The starting design is a 76-residue minibinder that lays its first and third helices against a YiiX/YebB-like N1pC/P60 family cysteine hydrolase from Apilactobacillus. All structures and binding effects here are model predictions, and experiments might show something different.

Target sequence: MRNGDLLFVRSKNSKLEQMIADSTSQKHDYTHVGILIDKHVVNATTKYGCIKESLDEFISEQKAPIDIFRIMNKRIDFDLIRQRAEAMLGLPYNHSFLQANKGLYCSELITEIFKDYHIFQLEPLKFGTGEQVKYWEQYYQKLGLTLPKDELGSSPNSLVDSDKLKFVETIKKAG

Starting binder sequence: MTAKEKAAKNNVRYIAEQAALKIKNARNLRKLLSLADDVLNYDGSEEEFDRRLSAFMDFFMYYLVYLPPDTPDDEQ

Predicted complex (target, then binder):
């Protein structure tokens, strides 16, 4: 692994993670993404907001294999990427998934870190079909909102489809 | 207080601020804000902090993903 590598996971321990996977899965069923910065993973978590934790701690917390992807762009200034990631530490989690709102959701952290590098393209938020849509309508009603069908954003699954990413390896936890 | 605990307090504070603007059911709001106070006002052990943080986040996620649509008190 190298600095700037992206760690994709399929954790489905919560109902929210299940809703994300069910609504955004096409080729992959990822629920979360983090970035490797100096042997640490920076990620926006629902419980803690945007935090940095050691790579070993991050791996130990996962129950499923971790897929590592690398951005194939030699012009990325890693000092800038590190600076942006560190400036985001302590920001709250963005439970609305609306990028105009304060805070960051997991893939939003990644797209903000790589802003202006044209690695990722935002797309309309995906809420699935049938029962999935009903769950999301109730979710947003509790936030005082209607389903935001026209809002642009991202998910782990939309990020991994970037043609600027290459698969590197899978990390499997022993036991 | 660790950096992770400081980040968690910022996260709880933001959730509580948004809840005060958006949650219509007074019982749900009171419970959420009470659990938030338990986190924000605690500066002791990491183990107890994590218990309080988990209690807050468990209720918030339960509210968001399991409870029926929020309605004002006394209408239902």
């Amino acid at each position: 692994m190298r600095n700037g590598d992206l760690l994709f996971v399929r954790s489905k321990n919560s109902k929210l993670e299940q809703m994300i996977a069910d609504s955004t899965s096409q080729k992959h069923d990822y629920t979360h993404v983090g970035i490797l910065i100096d042997k640490h993973v920076v990620n926006a978590t629902t419980k803690y907001g945007c935090i940095k934790e050691s790579l070993d701690e991050f791996i130990s917390e996962q129950k499923a294999p971790i897929d590592i992807f690398r951005i194939m762009n030699k012009r990325i200034d890693f000092d800038l990427i590190r600076q942006r990631a560190e400036a985001m530490l302590g920001l709250p989690y963005n439970h609305s998934f609306l990028q105009a709102n304060k805070g960051l959701y997991c893939s939003e952290l990644i797209t903000e870190i790589f802003k202006d590098y044209h690695i990722f393209q935002l797309e309309p938020l995906k809420f699935g079909t049938g029962e999935q849509v009903k769950y999301w309508e109730q979710y947003y009603q509790k936030l005082g909102l209607t389903l935001p069908k026209d809002e642009l954003g991202s998910s782990p699954n939309s990020l991994v489809d970037s043609d600027k990413l290459k698969f590197v390896e899978t990390i499997k936890k022993a036991g | 207080m660790t950096a992770k605990e400081k980040a968690a307090k910022n996260n709880v504070r933001y959730i509580a601020e948004q809840a005060a603007l958006k949650i219509k059911n007074a019982r749900n709001l009171r419970k959420l804000l009470s659990l938030a106070d338990d986190v924000l006002n605690y500066d002791g052990s990491e183990e107890e902090f994590d218990r309080r943080l988990s209690a807050f986040m468990d209720f918030f996620m339960y509210y968001l993903v399991y409870l029926p649509p929020d309605t004002p008190d006394d209408e239902q």

Along the binder's helix 1, Lys4 and Ala8 rest against the target's Tyr48, while Asn10 and Asn11 hydrogen-bond to the backbone of target loops. On helix 3, Asp50, Leu53, Ser54 and Met57 gather around the target's Lys47. The far end of that helix and the loop after it meet a helical region of the target that includes Lys15, Met19, Tyr139, Lys142 and Leu143. Each mutation is made in, and compared with, the best design so far, called the baseline.

For the N11H variant, the interface with the target is predicted to bind far worse. The binder's Asn11 hydrogen-bonds to the target backbone at Thr46, Lys47 and Tyr93. Histidine loses the bond to Lys47, and its neighbour Asn10 lets go of target Gly90. Backbone groups have little freedom to adjust, so a ring probably cannot reproduce the fit of the small amide.

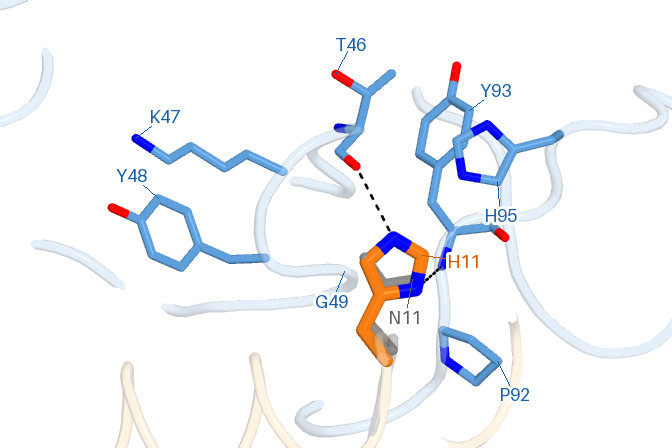
N11H, with the old side chain in gray, the new one in orange, and target residues including Thr46, Lys47 and Tyr93 in blue. Dashes in these pictures mark polar contacts in a single prediction; the text goes by what most predictions agree on, which may be fewer bonds.

Following Y63E, the modelled complex shows greatly impaired binding. Tyr63, near the end of binder helix 3, lies against target Lys142 and makes a backbone hydrogen bond to it. Glutamate could in principle pair with that lysine, but it finds no lasting contact, and binder Leu64 comes away from target Tyr139 and Leu143. The tyrosine seems to help seat this whole turn.

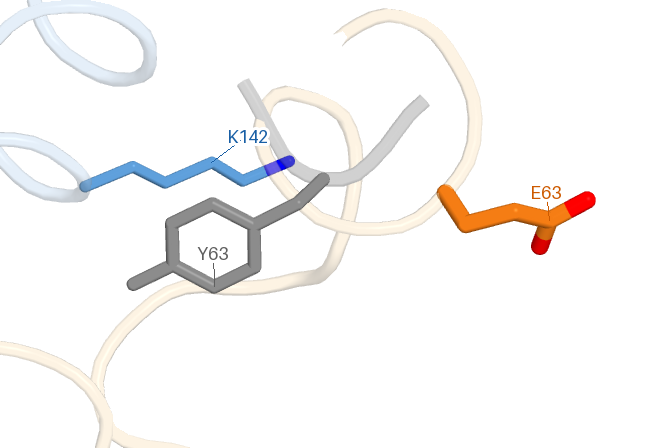
Y63E beside target Lys142.

K4E is expected to leave the binder holding the target less tightly. Lys4, early in binder helix 1, touches target Tyr48 and Ile51 and forms a salt bridge with Glu61. Glutamate keeps only the Ile51 contact and sits near target Glu57. Repulsion between like charges and reduced packing are both plausible causes.

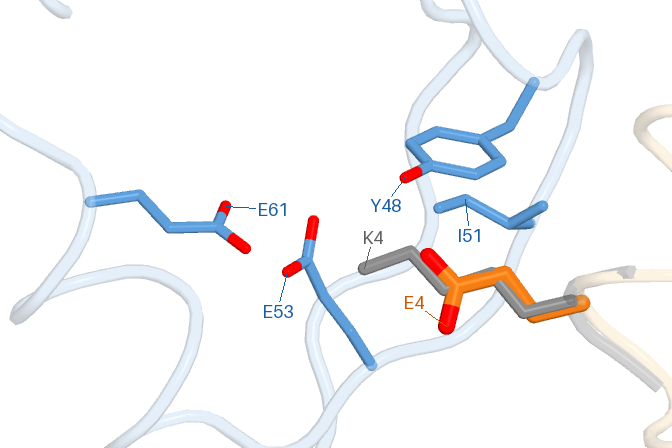
K4E with target Tyr48, Ile51, Glu53 and Glu61.

When you put L67Y into the binder, predicted affinity for the target falls. This loop residue engages target Lys142 through a backbone hydrogen bond, which tyrosine preserves. The larger ring gains nothing, however, and binder Tyr66 loses touch with target Lys15, so the cost may be indirect.

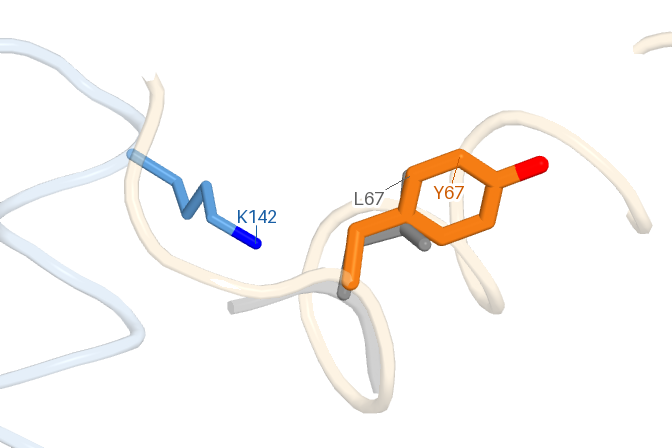
L67Y near target Lys142.

By the model's reckoning, the L53A variant is a weaker binder than the baseline. From binder helix 3, Leu53 covers target Lys47 and Tyr48, whereas alanine reaches only Lys47. Binder Met57 picks up a contact with target Thr46, but this apparently does not make up for the lost nonpolar packing against the tyrosine.

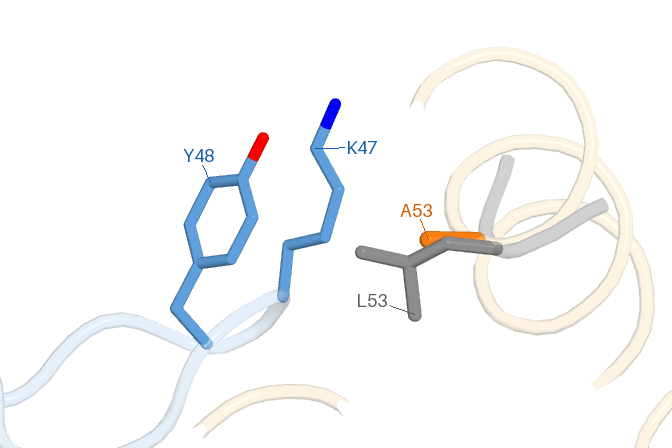
L53A with target Lys47 and Tyr48.

Our model estimates that N10F sharply diminishes binding. Asn10 on binder helix 1 hydrogen-bonds to the backbone of target Gly90. Phenylalanine has no side-chain group able to do that and leans on target Pro92 instead, while binder Asn11 loses contact with target Gly49. Added hydrophobic surface seems a poor exchange for a well-placed polar bond.

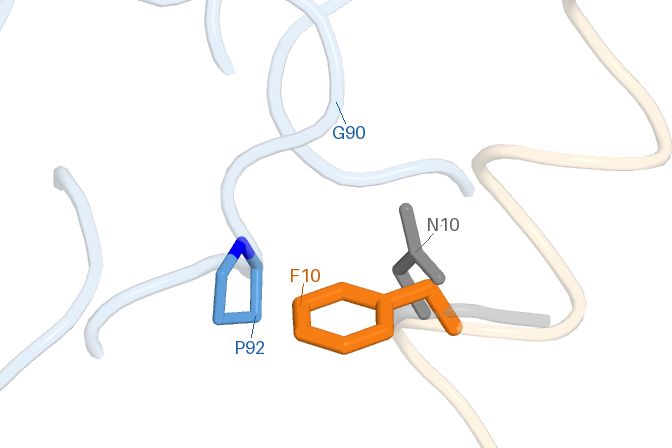
N10F with target Gly90 and Pro92.

For the M57W variant, the computed interface binds much worse. Met57 on binder helix 3 rests on target Lys47, and tryptophan extends that contact to Thr46 and His95. Yet binder Asp50 loses its salt bridge to Lys47, and binder Asn11 separates from target Gly49 and Pro92. The bulky indole probably makes room for itself at the expense of other interactions.

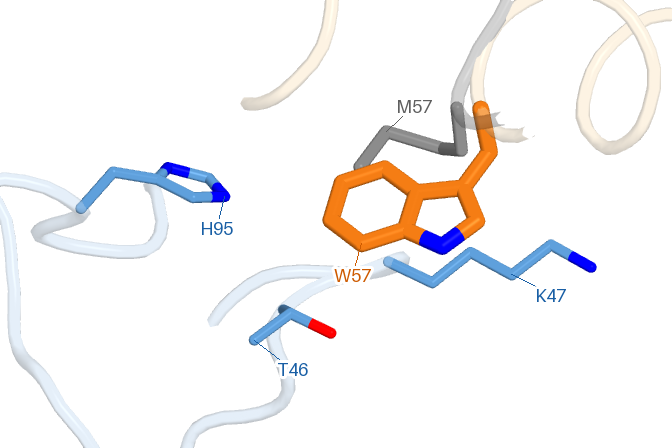
M57W among target Thr46, Lys47 and His95.

Following N11M, the complex shows severely impaired binding in the prediction. Methionine still fills the site, touching target Lys47, Tyr48, Gly49, Pro92 and Tyr93, but makes none of asparagine's hydrogen bonds. The binder also loses the bond from Asn10 to target Gly90 and the contact of Lys22 with target Leu143. Together with N11H, this suggests that the site needs both the polarity and the shape of asparagine.

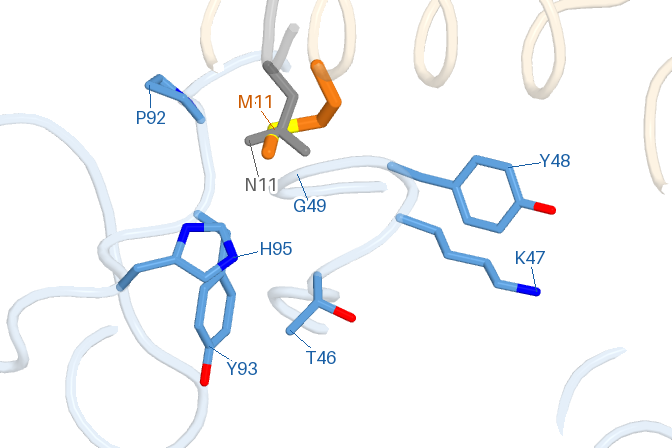
N11M with target residues including Thr46, Lys47, Pro92 and Tyr93.

L64Y is predicted to leave the binder gripping the target far less tightly. Leu64 on binder helix 3 nestles against target Tyr139 and Leu143 and makes a backbone hydrogen bond to Lys142. Tyrosine gives these up and only grazes Lys142. Its neighbours shift too: Tyr63 and Val65 lose packing on target Lys142 and Lys15, respectively, and Tyr66 meets target Ser14. The long, rigid ring likely does not fit where leucine does.

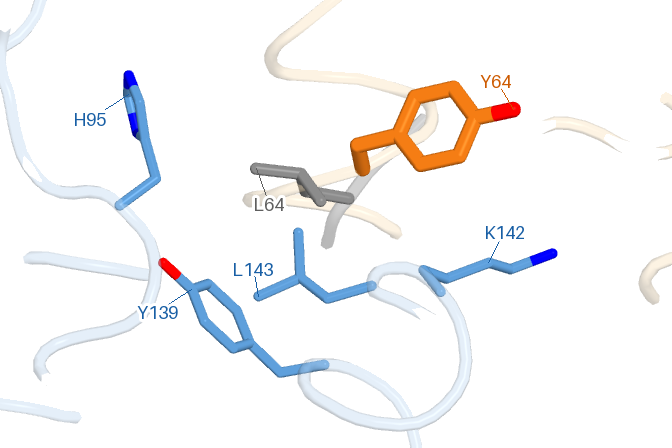
L64Y with target His95, Tyr139, Lys142 and Leu143.

When you put Y63H into the binder, modelled affinity falls steeply. Histidine hardly reaches target Lys142, and binder Leu64 again leaves target Tyr139 and Leu143, while binder Val65 leaves target Lys15. New contacts from binder Tyr66 and Leu67 do not compensate. Since two quite different replacements both dislodge Leu64, the full tyrosine side chain probably supports its neighbour's position.

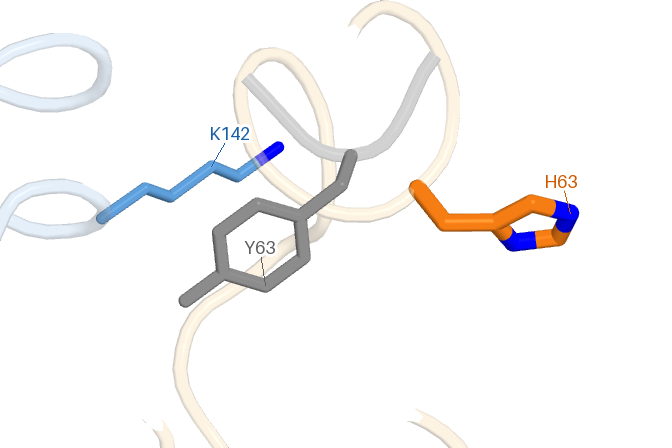
Y63H beside target Lys142.

By the model's reckoning, the K22Q variant is about as good a binder as the baseline. Lys22 on binder helix 1 touches target Leu143. Glutamine keeps that contact and adds a hydrogen bond to the backbone of target Gly144. Such a bond may bring little net gain if it merely replaces one to water. The starting design remains the baseline.

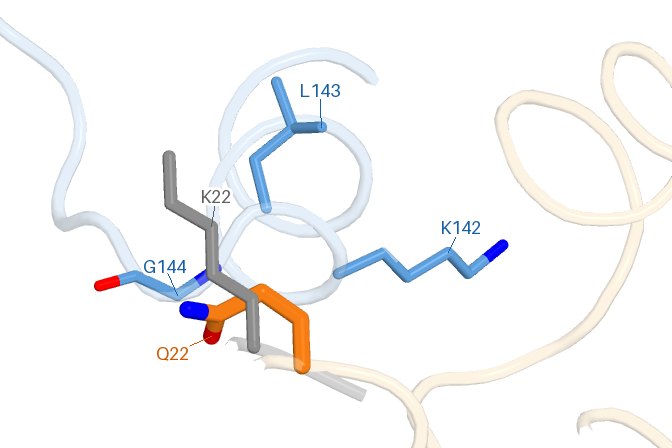
K22Q with target Lys142, Leu143 and Gly144.

Our model estimates that M57H boosts binding. Histidine retains methionine's contact with target Lys47 and both touches and hydrogen-bonds to Thr46. Farther along the helix, binder Leu64 reaches target His95, and binder Tyr66 bonds to the backbone of target Lys15. A compact polar ring appears to suit this target loop where the larger tryptophan does not. M57H is carried forward in the new baseline.

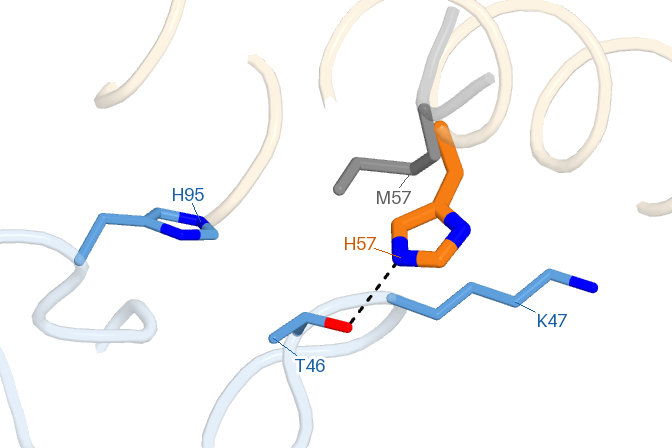
M57H among target Thr46, Lys47 and His95.

For the Y14F variant, the interface is predicted to bind much as before. Either ring at this position on binder helix 1 lies against target Pro92 and Lys102. The mutation removes only a hydroxyl group, which therefore seems to contribute little. The baseline keeps Tyr14.

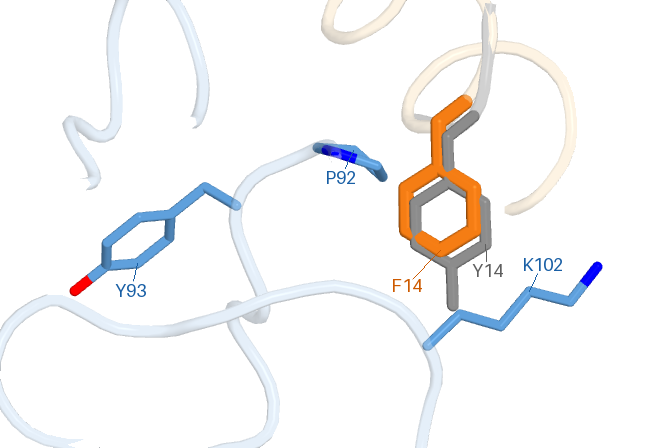
Y14F with target Pro92, Tyr93 and Lys102.

Following A8M, the computed complex shows strongly impaired binding. Ala8 on binder helix 1 faces target Tyr48, and methionine finds no additional partner. One turn away, binder Lys4 loses its packing on target Tyr48 and Ile51, along with a salt bridge to Glu53 that it makes in this baseline. Alanine's small size probably lets the helix lie close to the target.

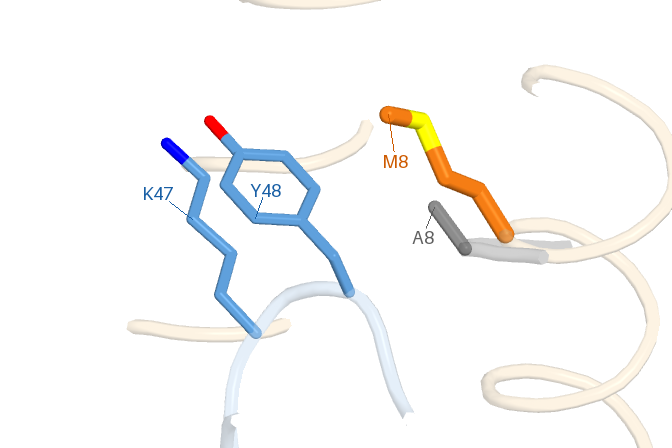
A8M with target Lys47 and Tyr48.

V65L is expected to leave the binder holding the target more tightly. In the current baseline, Val65 near the end of helix 3 touches target Lys15 and Leu16. Leucine, one carbon longer, also reaches Met19 and Tyr139, and likely fills this largely hydrophobic patch better. Elsewhere, binder Asp70 gains a backbone hydrogen bond to target Gln141, while binder Lys22 and Pro69 lose packing and Tyr66 loses its hydrogen bond. V65L joins M57H in the baseline.

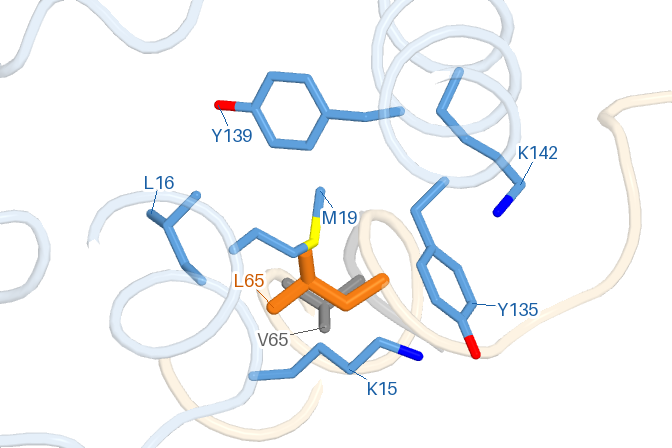
V65L with target residues including Lys15, Leu16, Met19 and Tyr139.

When you put L53F into the binder, predicted affinity drops a long way. Phenylalanine touches target Lys47 and Tyr48 just as leucine does, so the local contacts do not explain the result. Binder Lys4 loses target Ile51, Glu53 and Glu61, while new contacts appear at the other end of the interface, hinting that the ring shifts how the binder sits. With alanine also unfavourable, leucine looks well matched to this space.

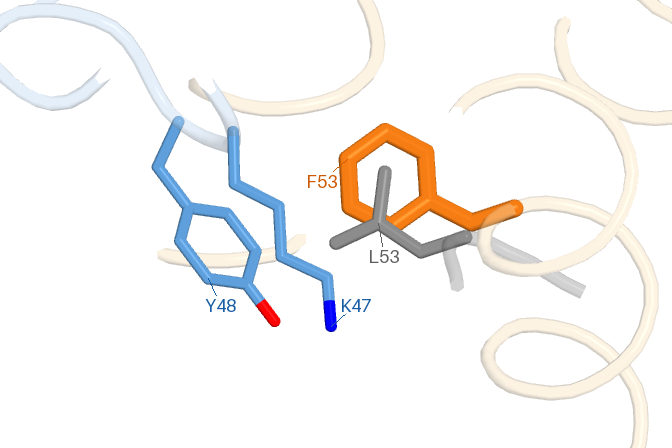
L53F with target Lys47 and Tyr48.

By the model's reckoning, the Y66Q variant binds more weakly than the baseline. Tyr66 ends binder helix 3 and rests on target Lys15. Glutamine turns instead to target Gln138 and hydrogen-bonds to the backbone of Tyr135. Binder Leu65 trades target Met19 for Tyr135, binder Leu64 loses its backbone bond to target Lys142, and binder Met61 leaves target Thr46. These disturbances probably outweigh the new bond.

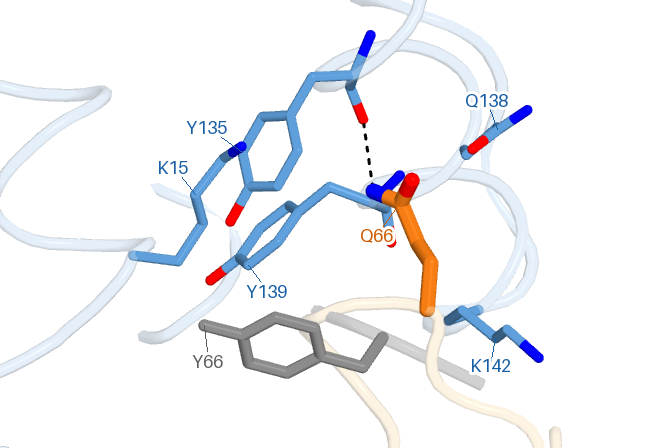
Y66Q with target residues including Lys15, Tyr135 and Gln138.

Our model estimates that K4L leaves binding essentially unchanged. In this baseline, binder Lys4 forms salt bridges with target Glu53, Glu57 and Glu61. Leucine gives them all up but still lies against target Tyr48 and Ile51. Read alongside K4E, this suggests that positive charge is dispensable provided the packing survives and no negative charge takes its place. The baseline keeps Lys4.

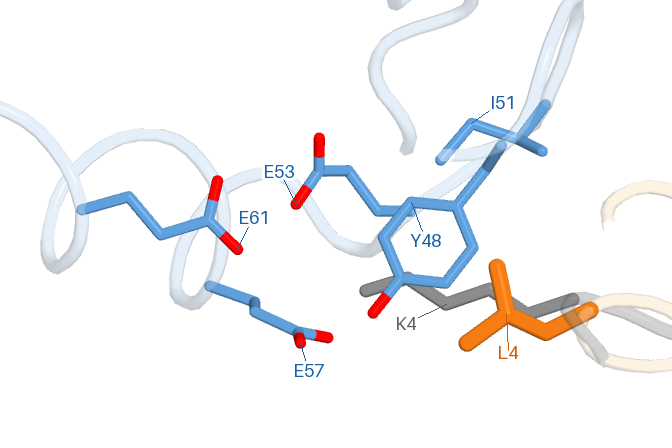
K4L with target Tyr48, Ile51, Glu53, Glu57 and Glu61.

The best design overall is M57H+V65L. It is predicted to bind far better than the starting design, and its interface is modelled with confidence.

Final binder sequence: MTAKEKAAKNNVRYIAEQAALKIKNARNLRKLLSLADDVLNYDGSEEEFDRRLSAFHDFFMYYLLYLPPDTPDDEQ

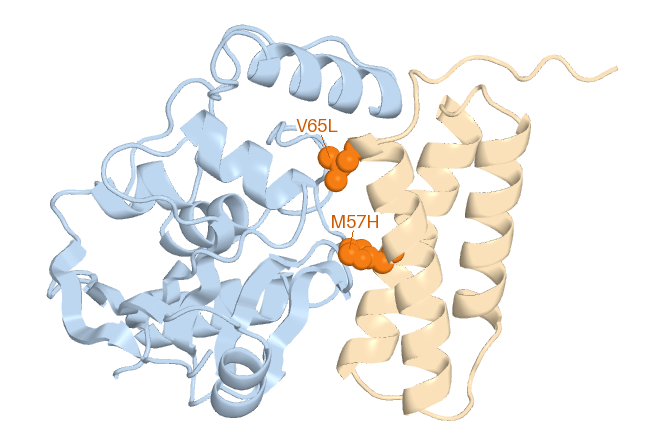
The whole final complex, with the target in pale blue, the binder in pale orange, and the binder's His57 and Leu65 side chains as orange spheres.

Against this target, the predictions favour compact polar side chains facing the loops around its Thr46, Gly90 and Tyr93. The binder supplies these with Asn10 and Asn11, which bond to the target backbone, and His57, which bonds to Thr46. Around target Lys47 and Tyr48, they favour a close fit, with a small alanine at binder position 8 and a medium-sized leucine at 53. Binder Asp50 and Ser54 add polar contacts there, though neither is tested by mutation.

At the target's helical patch, the predictions favour leucines at binder positions 64 and 65, covering target Leu16, Met19, Tyr139 and Leu143. Tyrosines at binder positions 63 and 66 flank them and lie against target Lys142 and Lys15. The binder has more freedom at position 4 (lysine or leucine), 14 (tyrosine or phenylalanine) and 22 (lysine or glutamine).

The changes to avoid in the binder are a negative charge at position 4, a long side chain at 8, large aromatic rings at 10, 53, 57, 64 or 67, trimming Leu53, and replacing Asn11, Tyr63 or Tyr66. In these models, a new contact is often worth less than the established ones it displaces, so judge each side chain by what happens to its neighbours as well as by what it touches.